Interviewer: What is the target?

Designer: An SprT-like domain-containing protein from Haladaptatus, possibly just one domain of it.

Interviewer: And the site? Here are the sequences.

Target: MSRQTTLSDSAQRTLSECAETTERDDTPTTKRGLLDRAQQHAVDVATEYFPDLPFEAIEWEVSHRRQRSAGATKYDPATGEITISLAWDAFEQHGWEQFSSTVRHELIHAWQYHEFGEADHGRTFKRWTDALDTTQHCERFTSPNWWVICEECSGKIARYRRSKVVKQPESYSCGDCGGSLRVEEATE

Starting minibinder, 65 residues: QKFLDKDFSKKVRFALNQLSSAIKYAKKSKKRAERALKAMLYVYGKMSEKERKILLEEIKKRFLQ

The predicted pose of the binder on its target:
């Protein structure tokens, strides 16, 4: 029989969350958190630079599929729907500060689709790169084949080849905390 | 009028645009209405007290008269 008779875990977290509002680490730890942070960042940018962009018309998603880019903007000309797809593995690998440049890059493409029905990296894109601190070159990455994960601190490292640490994780330890390691094959 | 804070004007304008979109899509697209409302509330949270007062006056003028 449980001895907990006070607030539920969910209610307790809600109260703690409200009490801790003043200084927040902006780095997301979940896919939902990434989507929320990316959309908040995009609202800040759109408020300043794209006042006519119908922000509500942009669908946001996080992709786990193997990709060669950190983000993509898709456009359906039949419906006018714009989708910004963000690569979770690229975010984990690059961190928020670097990944935010990808969010701004894709937002420029959303603006191009809204204004012109097409997107590219020509003059209409390049006029924004300095103002938005981003580049016409979408960041490239390759989805890893393995994750090496610390069982103590939950830190993880991408591996693209079946290296020694992937083959024999028991022979290594976490460089951050000294914890034991495990290996997961990345899902597709 | 011409000396209004640009940042203040931009946040209020964005919030009004998103509120208008939320109303427009309330019975047409739940997803779009929710995105518009969420964006408006986010910007509202970043507003000063002065900006919030002006937003409320504009809402009265545009949507409640």

Designer: The site runs from target Gln40 to Glu59, mostly helix and loop, with acidic residues surrounding hydrophobic Val43, Pro51 and Phe55. The binder's first two helices face it. All structures and binding effects here are model predictions, so experiments might show something different.

Interviewer: With K38R, V43E and K46I, would you predict a stronger or weaker binder?

Designer: Much weaker, with no reliable pose. In binder helix 2, Lys38 forms a salt bridge with target Asp36, Lys46 forms one with target Asp44, and Val43 grazes the target's Val43 and Thr47. Removing a positive charge and adding a negative one plausibly suits this acidic surface poorly, though the mutations can't be judged separately.

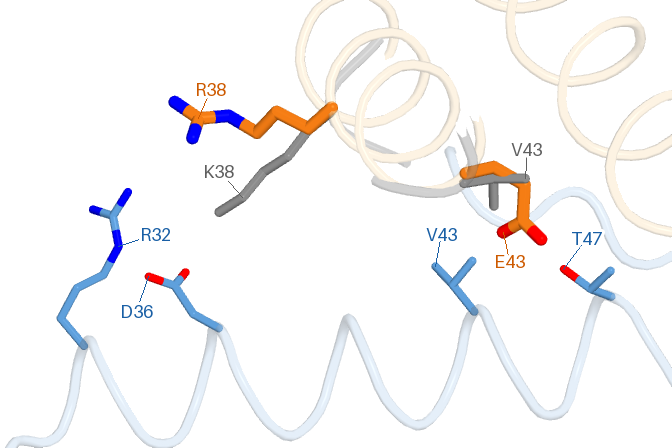
K38R and V43E near target Asp36, Val43 and Thr47, with old side chains gray, new ones orange and target residues blue. Only one of the repeated predictions is pictured each time, with dashes for its possible hydrogen bonds; the description keeps to bonds found in a majority of the models.

Interviewer: Is the predicted effect of N17Y, Q18R, A36Y and K38R on affinity positive, negative or null?

Designer: Strongly negative, again without a dependable pose. Binder Asn17 and Gln18 in helix 1 and Ala36 in helix 2 only brush target Pro51, Phe55 and Glu56, so larger side chains may crowd the interface. K38R appears in both designs so far, but never alone.

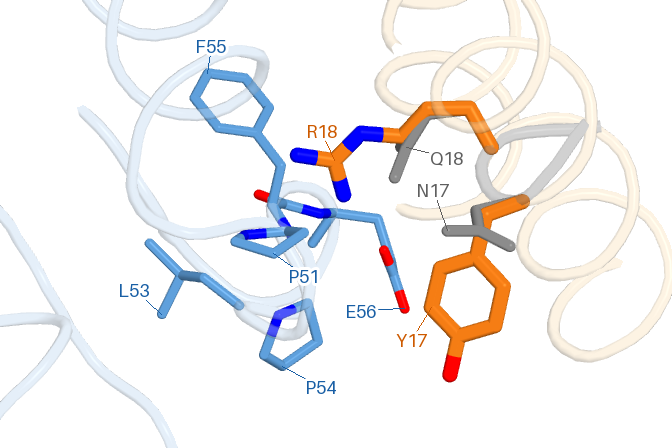
N17Y and Q18R near target Pro51, Phe55 and Glu56.

Interviewer: Weaker or stronger: the binder with L4K, K11P and I23V?

Designer: Stronger, the model predicts, and this becomes the working design. In helix 1, Lys11 hardly reaches target Thr47, whereas Pro11 rests against it. Proline's compact ring may suit this spot near the helix's start. Binder Arg35 and Ala36 also gain packing against target Phe55 and Glu56, respectively. Loop position 4 and helix position 23 make no lasting contact, but could still contribute.

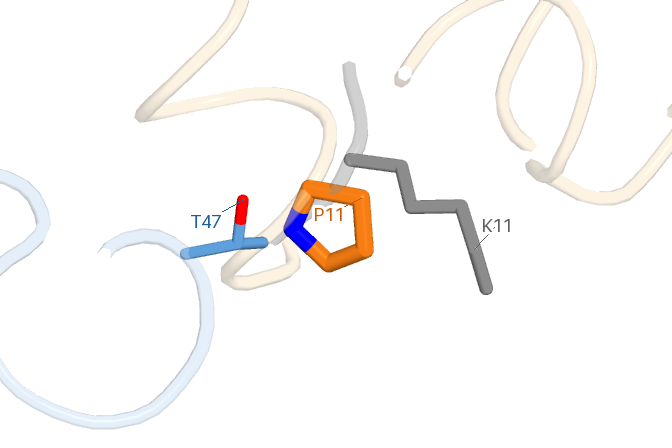
K11P beside target Thr47.

Interviewer: What happens to predicted binding when the binder carries K10R, R13L and R32Y?

Designer: It probably deteriorates. In helix 1, Arg10 hydrogen-bonds to the backbone of target Glu48 but lacks Lys10's salt bridge. Leu13 still lies against target Pro51, and Tyr32 in helix 2 against Glu56 and Ala57, yet both give up positive charge near acidic residues. That may be the cost, along with binder Arg35 losing packing against target Phe55 and Glu59.

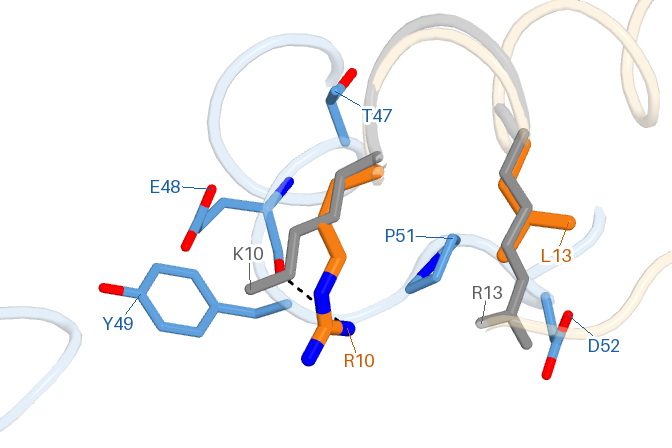
K10R and R13L near target Glu48, Pro51 and Asp52.

Interviewer: With A39I alone, would you expect a stronger or weaker binder?

Designer: Far weaker, and the model finds no convincing pose. Ala39, in helix 2, sits against target Phe55. The bulkier, branched isoleucine may not be accommodated in this version of the binder, though there are no new contacts to confirm that.

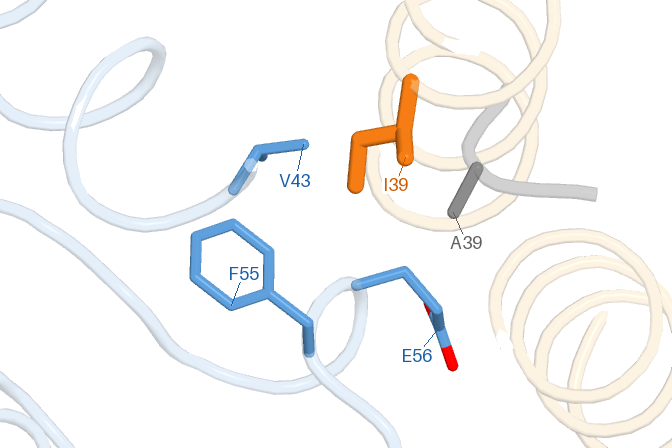
A39I near target Val43, Phe55 and Glu56.

Interviewer: Is the computed effect of Q1N, K10H and A39I positive, negative or null?

Designer: Strongly negative, with the pose again uncertain. Gln1, at the binder's tip, has no regular contact, while histidine replaces the lysine paired with target Glu48. A39I already does comparable damage alone, so this says little about its companions.

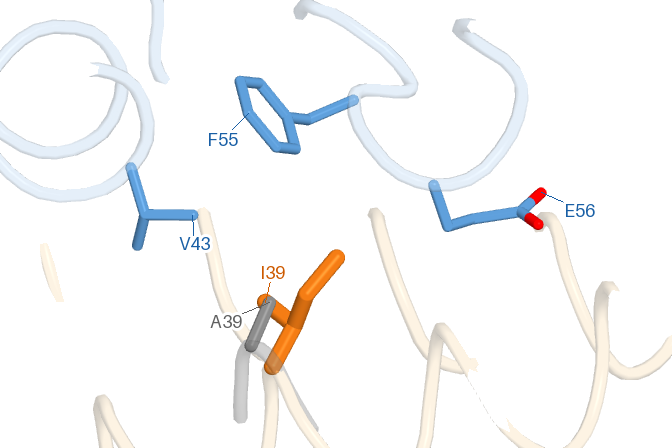
A39I with target Val43, Phe55 and Glu56 alongside.

Interviewer: Weaker or stronger: the binder with K10H, L19I, A33S and E51D?

Designer: Predicted stronger, making this the working design. His10 trades lysine's packing and salt bridge with target Glu48 for a hydrogen bond to that residue's backbone and packing against Pro51. A flat ring against proline is a plausible fit. The other mutations, one in each helix, make no stable target contact but may adjust the fold, so histidine can't take sole credit.

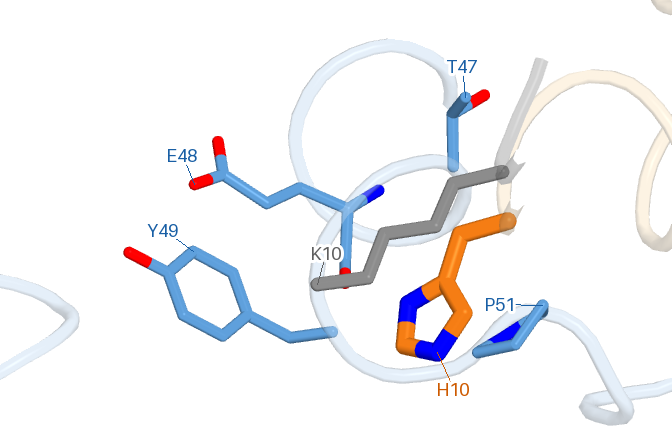
K10H beside target Glu48 and Pro51.

Interviewer: What happens to predicted binding with K4I, H10K, R35K and A39F?

Designer: It probably stays level, so the working design stands. Phe39 reaches target Val43 and Glu56 as well as Phe55. Lys35, in helix 2, keeps arginine's backbone hydrogen bonds to target Glu56 and Ile58 and its salt bridge with Glu59, but leaves Phe55. Lys10 regains the Glu48 salt bridge and leaves Pro51, while position 4 remains uninvolved. Gains and losses may cancel.

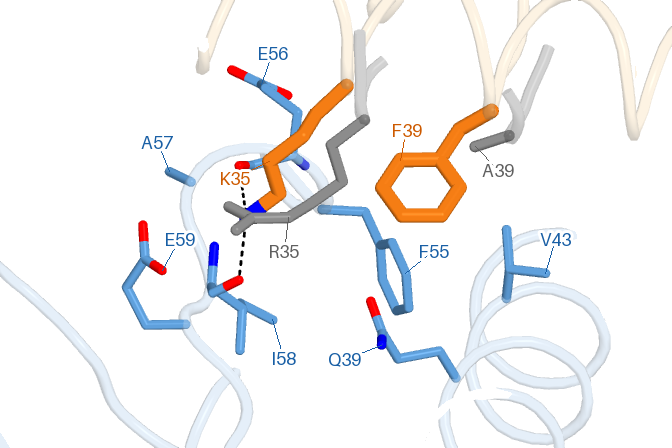
R35K and A39F near target Val43, Phe55, Glu56 and Glu59.

Interviewer: If A39I were made in the current working design, would you predict a stronger or weaker binder?

Designer: Stronger, and it is carried forward. Where alanine meets only target Phe55, isoleucine also covers Val43 and Glu56, apparently filling a partly hydrophobic gap. Binder Arg32 gains a salt bridge with target Glu56 and His10 adds packing against Glu48, although Tyr25 and Arg35 lose some packing. The reversal suggests that Ile39 depends on its background, now changed by K10H, L19I, A33S and E51D. His10 didn't rescue it earlier, and the contacts don't reveal what does.

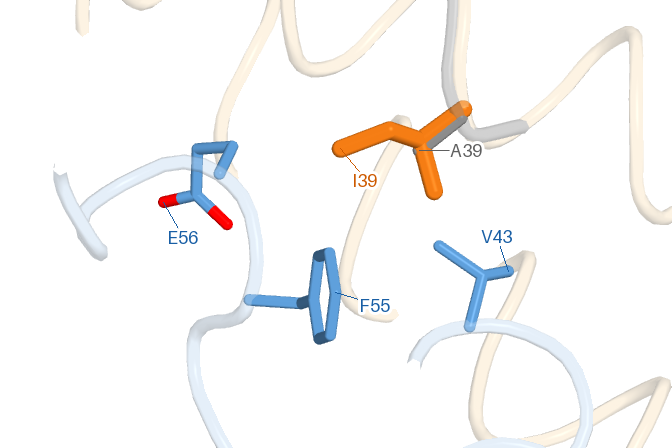
A39I among target Val43, Phe55 and Glu56.

Interviewer: Is the modelled effect of F8L, K38S and L41I positive, negative or null?

Designer: About null, although the pose moves, and they aren't kept. Neither loop position 8 nor helix 2 positions 38 and 41 hold a target contact before or after. Lys38's initial salt bridge is already absent from the working design.

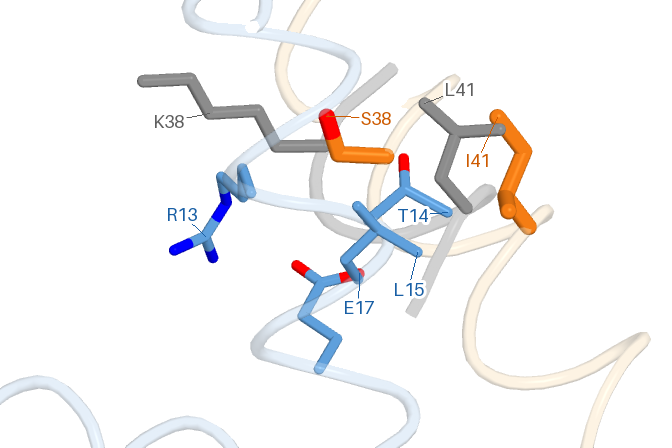
K38S and L41I with target Arg13, Thr14, Leu15 and Glu17.

Interviewer: Weaker or stronger: the binder with F14D, R32L, Y44R and K53L?

Designer: Far weaker in the prediction, with no trustworthy pose. Phe14, in helix 1, nestles among target Val43, Ala46, Thr47, Pro51 and Phe55, and aspartate would put a charge into that largely hydrophobic patch. Leu32 also cannot keep arginine's salt bridge to target Glu56. Positions 44 and 53, in helices 2 and 3, have no prior contact. F14D is my main suspect, but it isn't isolated.

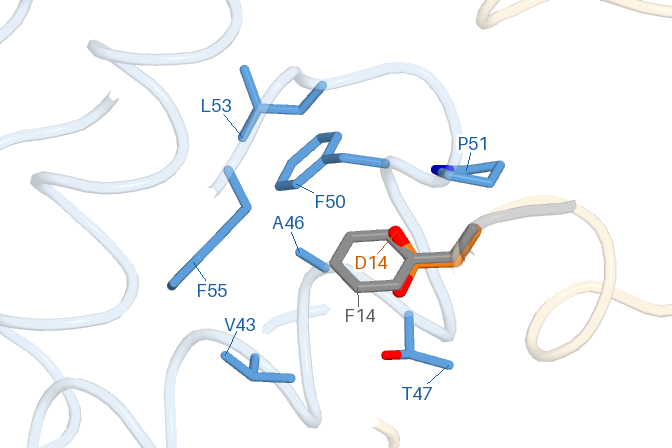
F14D near target Val43, Thr47, Pro51 and Phe55.

Interviewer: What happens to predicted binding with K38S alone?

Designer: It probably stays level, and the working design retains lysine. Neither side chain engages the target consistently, so this helix 2 charge seems dispensable here.

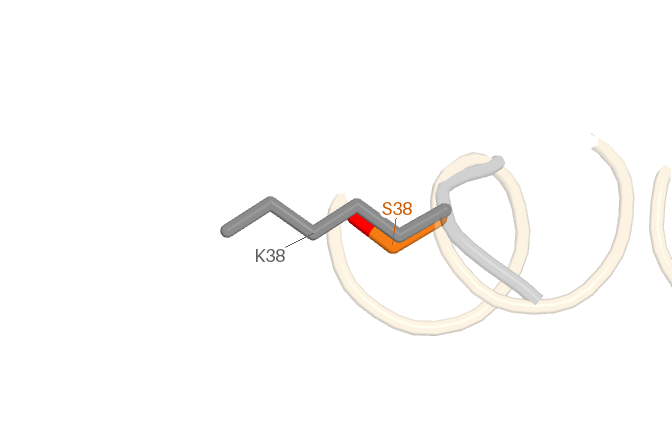
K38S, with no target residue near enough to draw.

Interviewer: With L41I, G45I and K46D, would you expect a stronger or weaker binder?

Designer: Much weaker. All lie in helix 2, where Lys46's salt bridge with target Asp44 gives way to two aspartates close together. Repulsion is the likeliest explanation. Positions 41 and 45 make no persistent contact either way, although replacing glycine with isoleucine could carry its own cost.

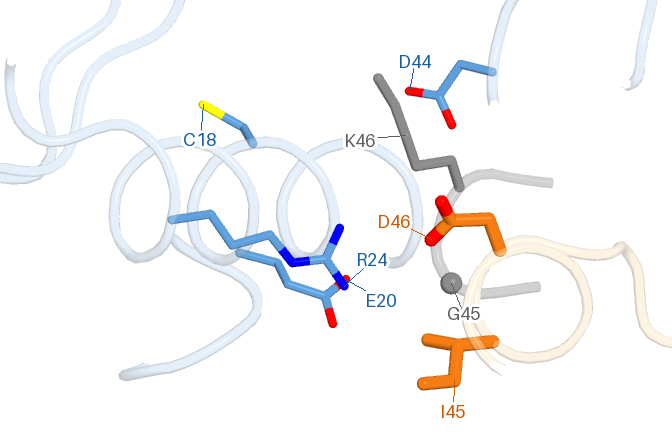
K46D and G45I with target Cys18, Glu20, Arg24 and Asp44.

Interviewer: Is the predicted effect of I39M positive, negative or null?

Designer: Negative. Methionine touches the same target residues, Val43, Phe55 and Glu56, but the pose shifts. The contacts alone don't explain the loss; perhaps a flexible chain seats helix 2 less well than isoleucine does.

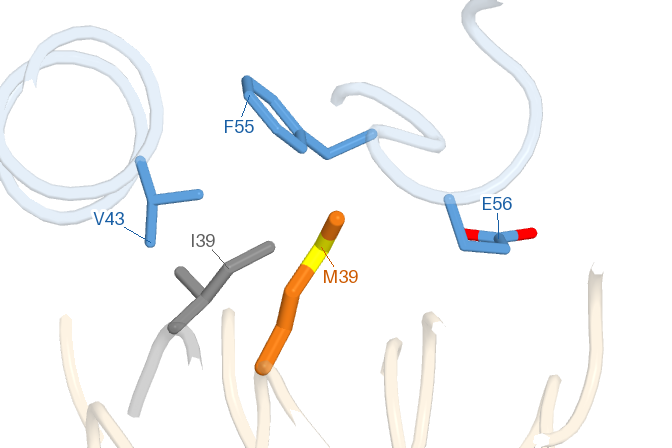
I39M beside target Val43, Phe55 and Glu56.

Interviewer: Weaker or stronger: the binder with R35F, I39F, L41E and Y42M?

Designer: Much weaker, by the model's estimate. Along helix 2, Phe35 still leans on target Glu56 but loses arginine's backbone hydrogen bonds and Glu59 salt bridge. Met42 keeps tyrosine's packing against target Gln40 and Val43 but loses both packing and hydrogen bonding with Asp44. Phe39 retains isoleucine's partners, and Glu41 has none. The missing polar links probably matter most, despite a new hydrogen bond from binder Lys38 to target Gln39.

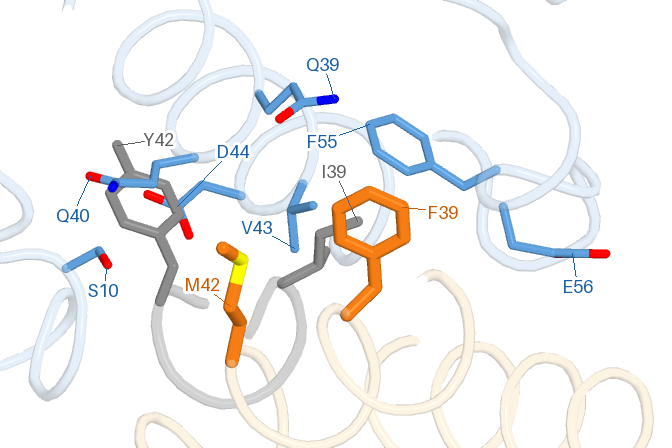
I39F and Y42M near target Gln40, Val43, Asp44 and Phe55.

Interviewer: What happens to predicted binding with S29N, M40A and L41I?

Designer: It probably stays level, and they aren't adopted. Loop position 29 and helix 2 positions 40 and 41 have no steady partner on the target before or after. Binder Lys31 loses its salt bridge with target Glu59, with little apparent cost.

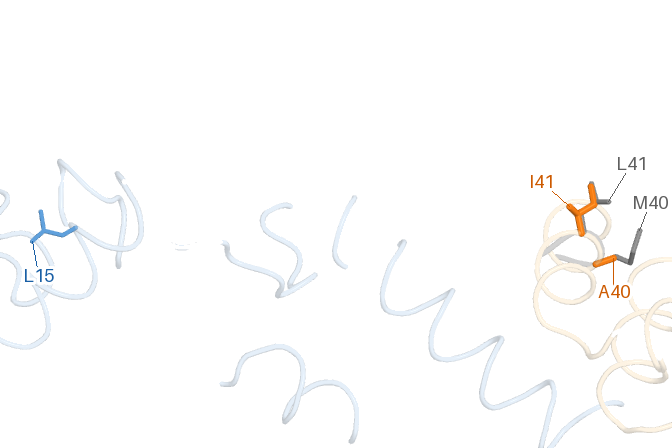
L41I and M40A with target Leu15.

Interviewer: With R13A, R32H, A36D and G45V, would you predict a stronger or weaker binder?

Designer: Far weaker, with no credible pose. Binder Arg13 and Arg32 form salt bridges with target Asp52 and Glu56, which alanine cannot make and histidine is unlikely to. Ala36 lies against target Glu56, so aspartate there would bring like charges together. Gly45 has no contact to lose. The combined charge changes probably account for much of it.

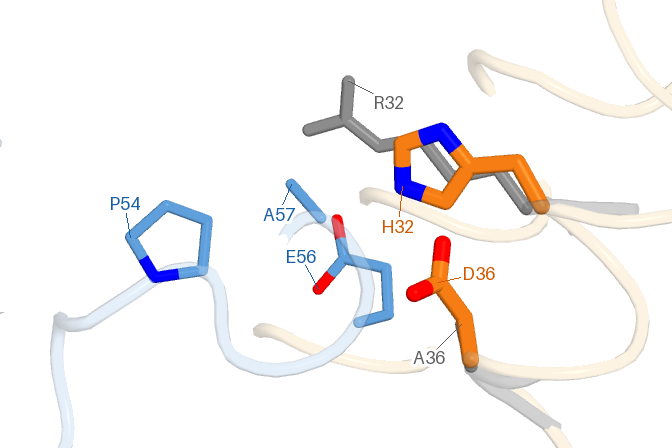
R32H and A36D near target Pro54, Glu56 and Ala57.

Interviewer: Which design comes out best overall?

Designer: The one combining L4K, K10H, K11P, L19I, I23V, A33S, A39I and E51D. Its interface is modelled with confidence, and it is predicted to bind far better than the start.

Final sequence: QKFKDKDFSHPVRFALNQISSAVKYAKKSKKRSERALKIMLYVYGKMSEKDRKILLEEIKKRFLQ

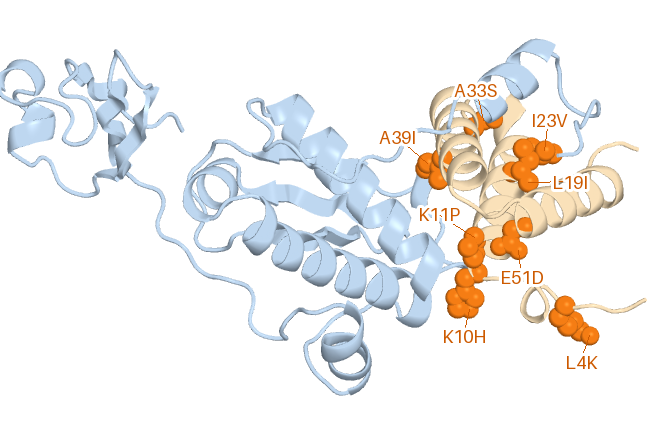
The final complex, with the target pale blue, the binder pale orange and side chains that differ from the start as orange spheres.

Interviewer: So what does this target want from a binder?

Designer: The predictions favor a hydrophobic center with positive and hydrogen-bonding side chains around it. Binder Phe14 and Ile39 cover target Val43 and Phe55, while His10 and Pro11 fit against Pro51 and Thr47. Isoleucine at 39 does better than alanine or methionine, but only the later background accepts it.

Around that center, they favor positive side chains at binder positions 13, 32, 35 and 46, facing target Asp52, Glu56, Glu59 and Asp44, respectively. Tyr42 both packs and hydrogen-bonds, and Asn17, Gln18 and Ser21 add hydrogen bonds around target Asp52 and Glu56. Positions 8, 29, 38, 40 and 41 tolerate some substitutions.

They disfavor acidic residues at binder positions 14, 36, 43 and 46, extra bulk at 17, 18 and 36, and removing the polar groups at 35 and 42, though those warnings all come from mutations made in combination.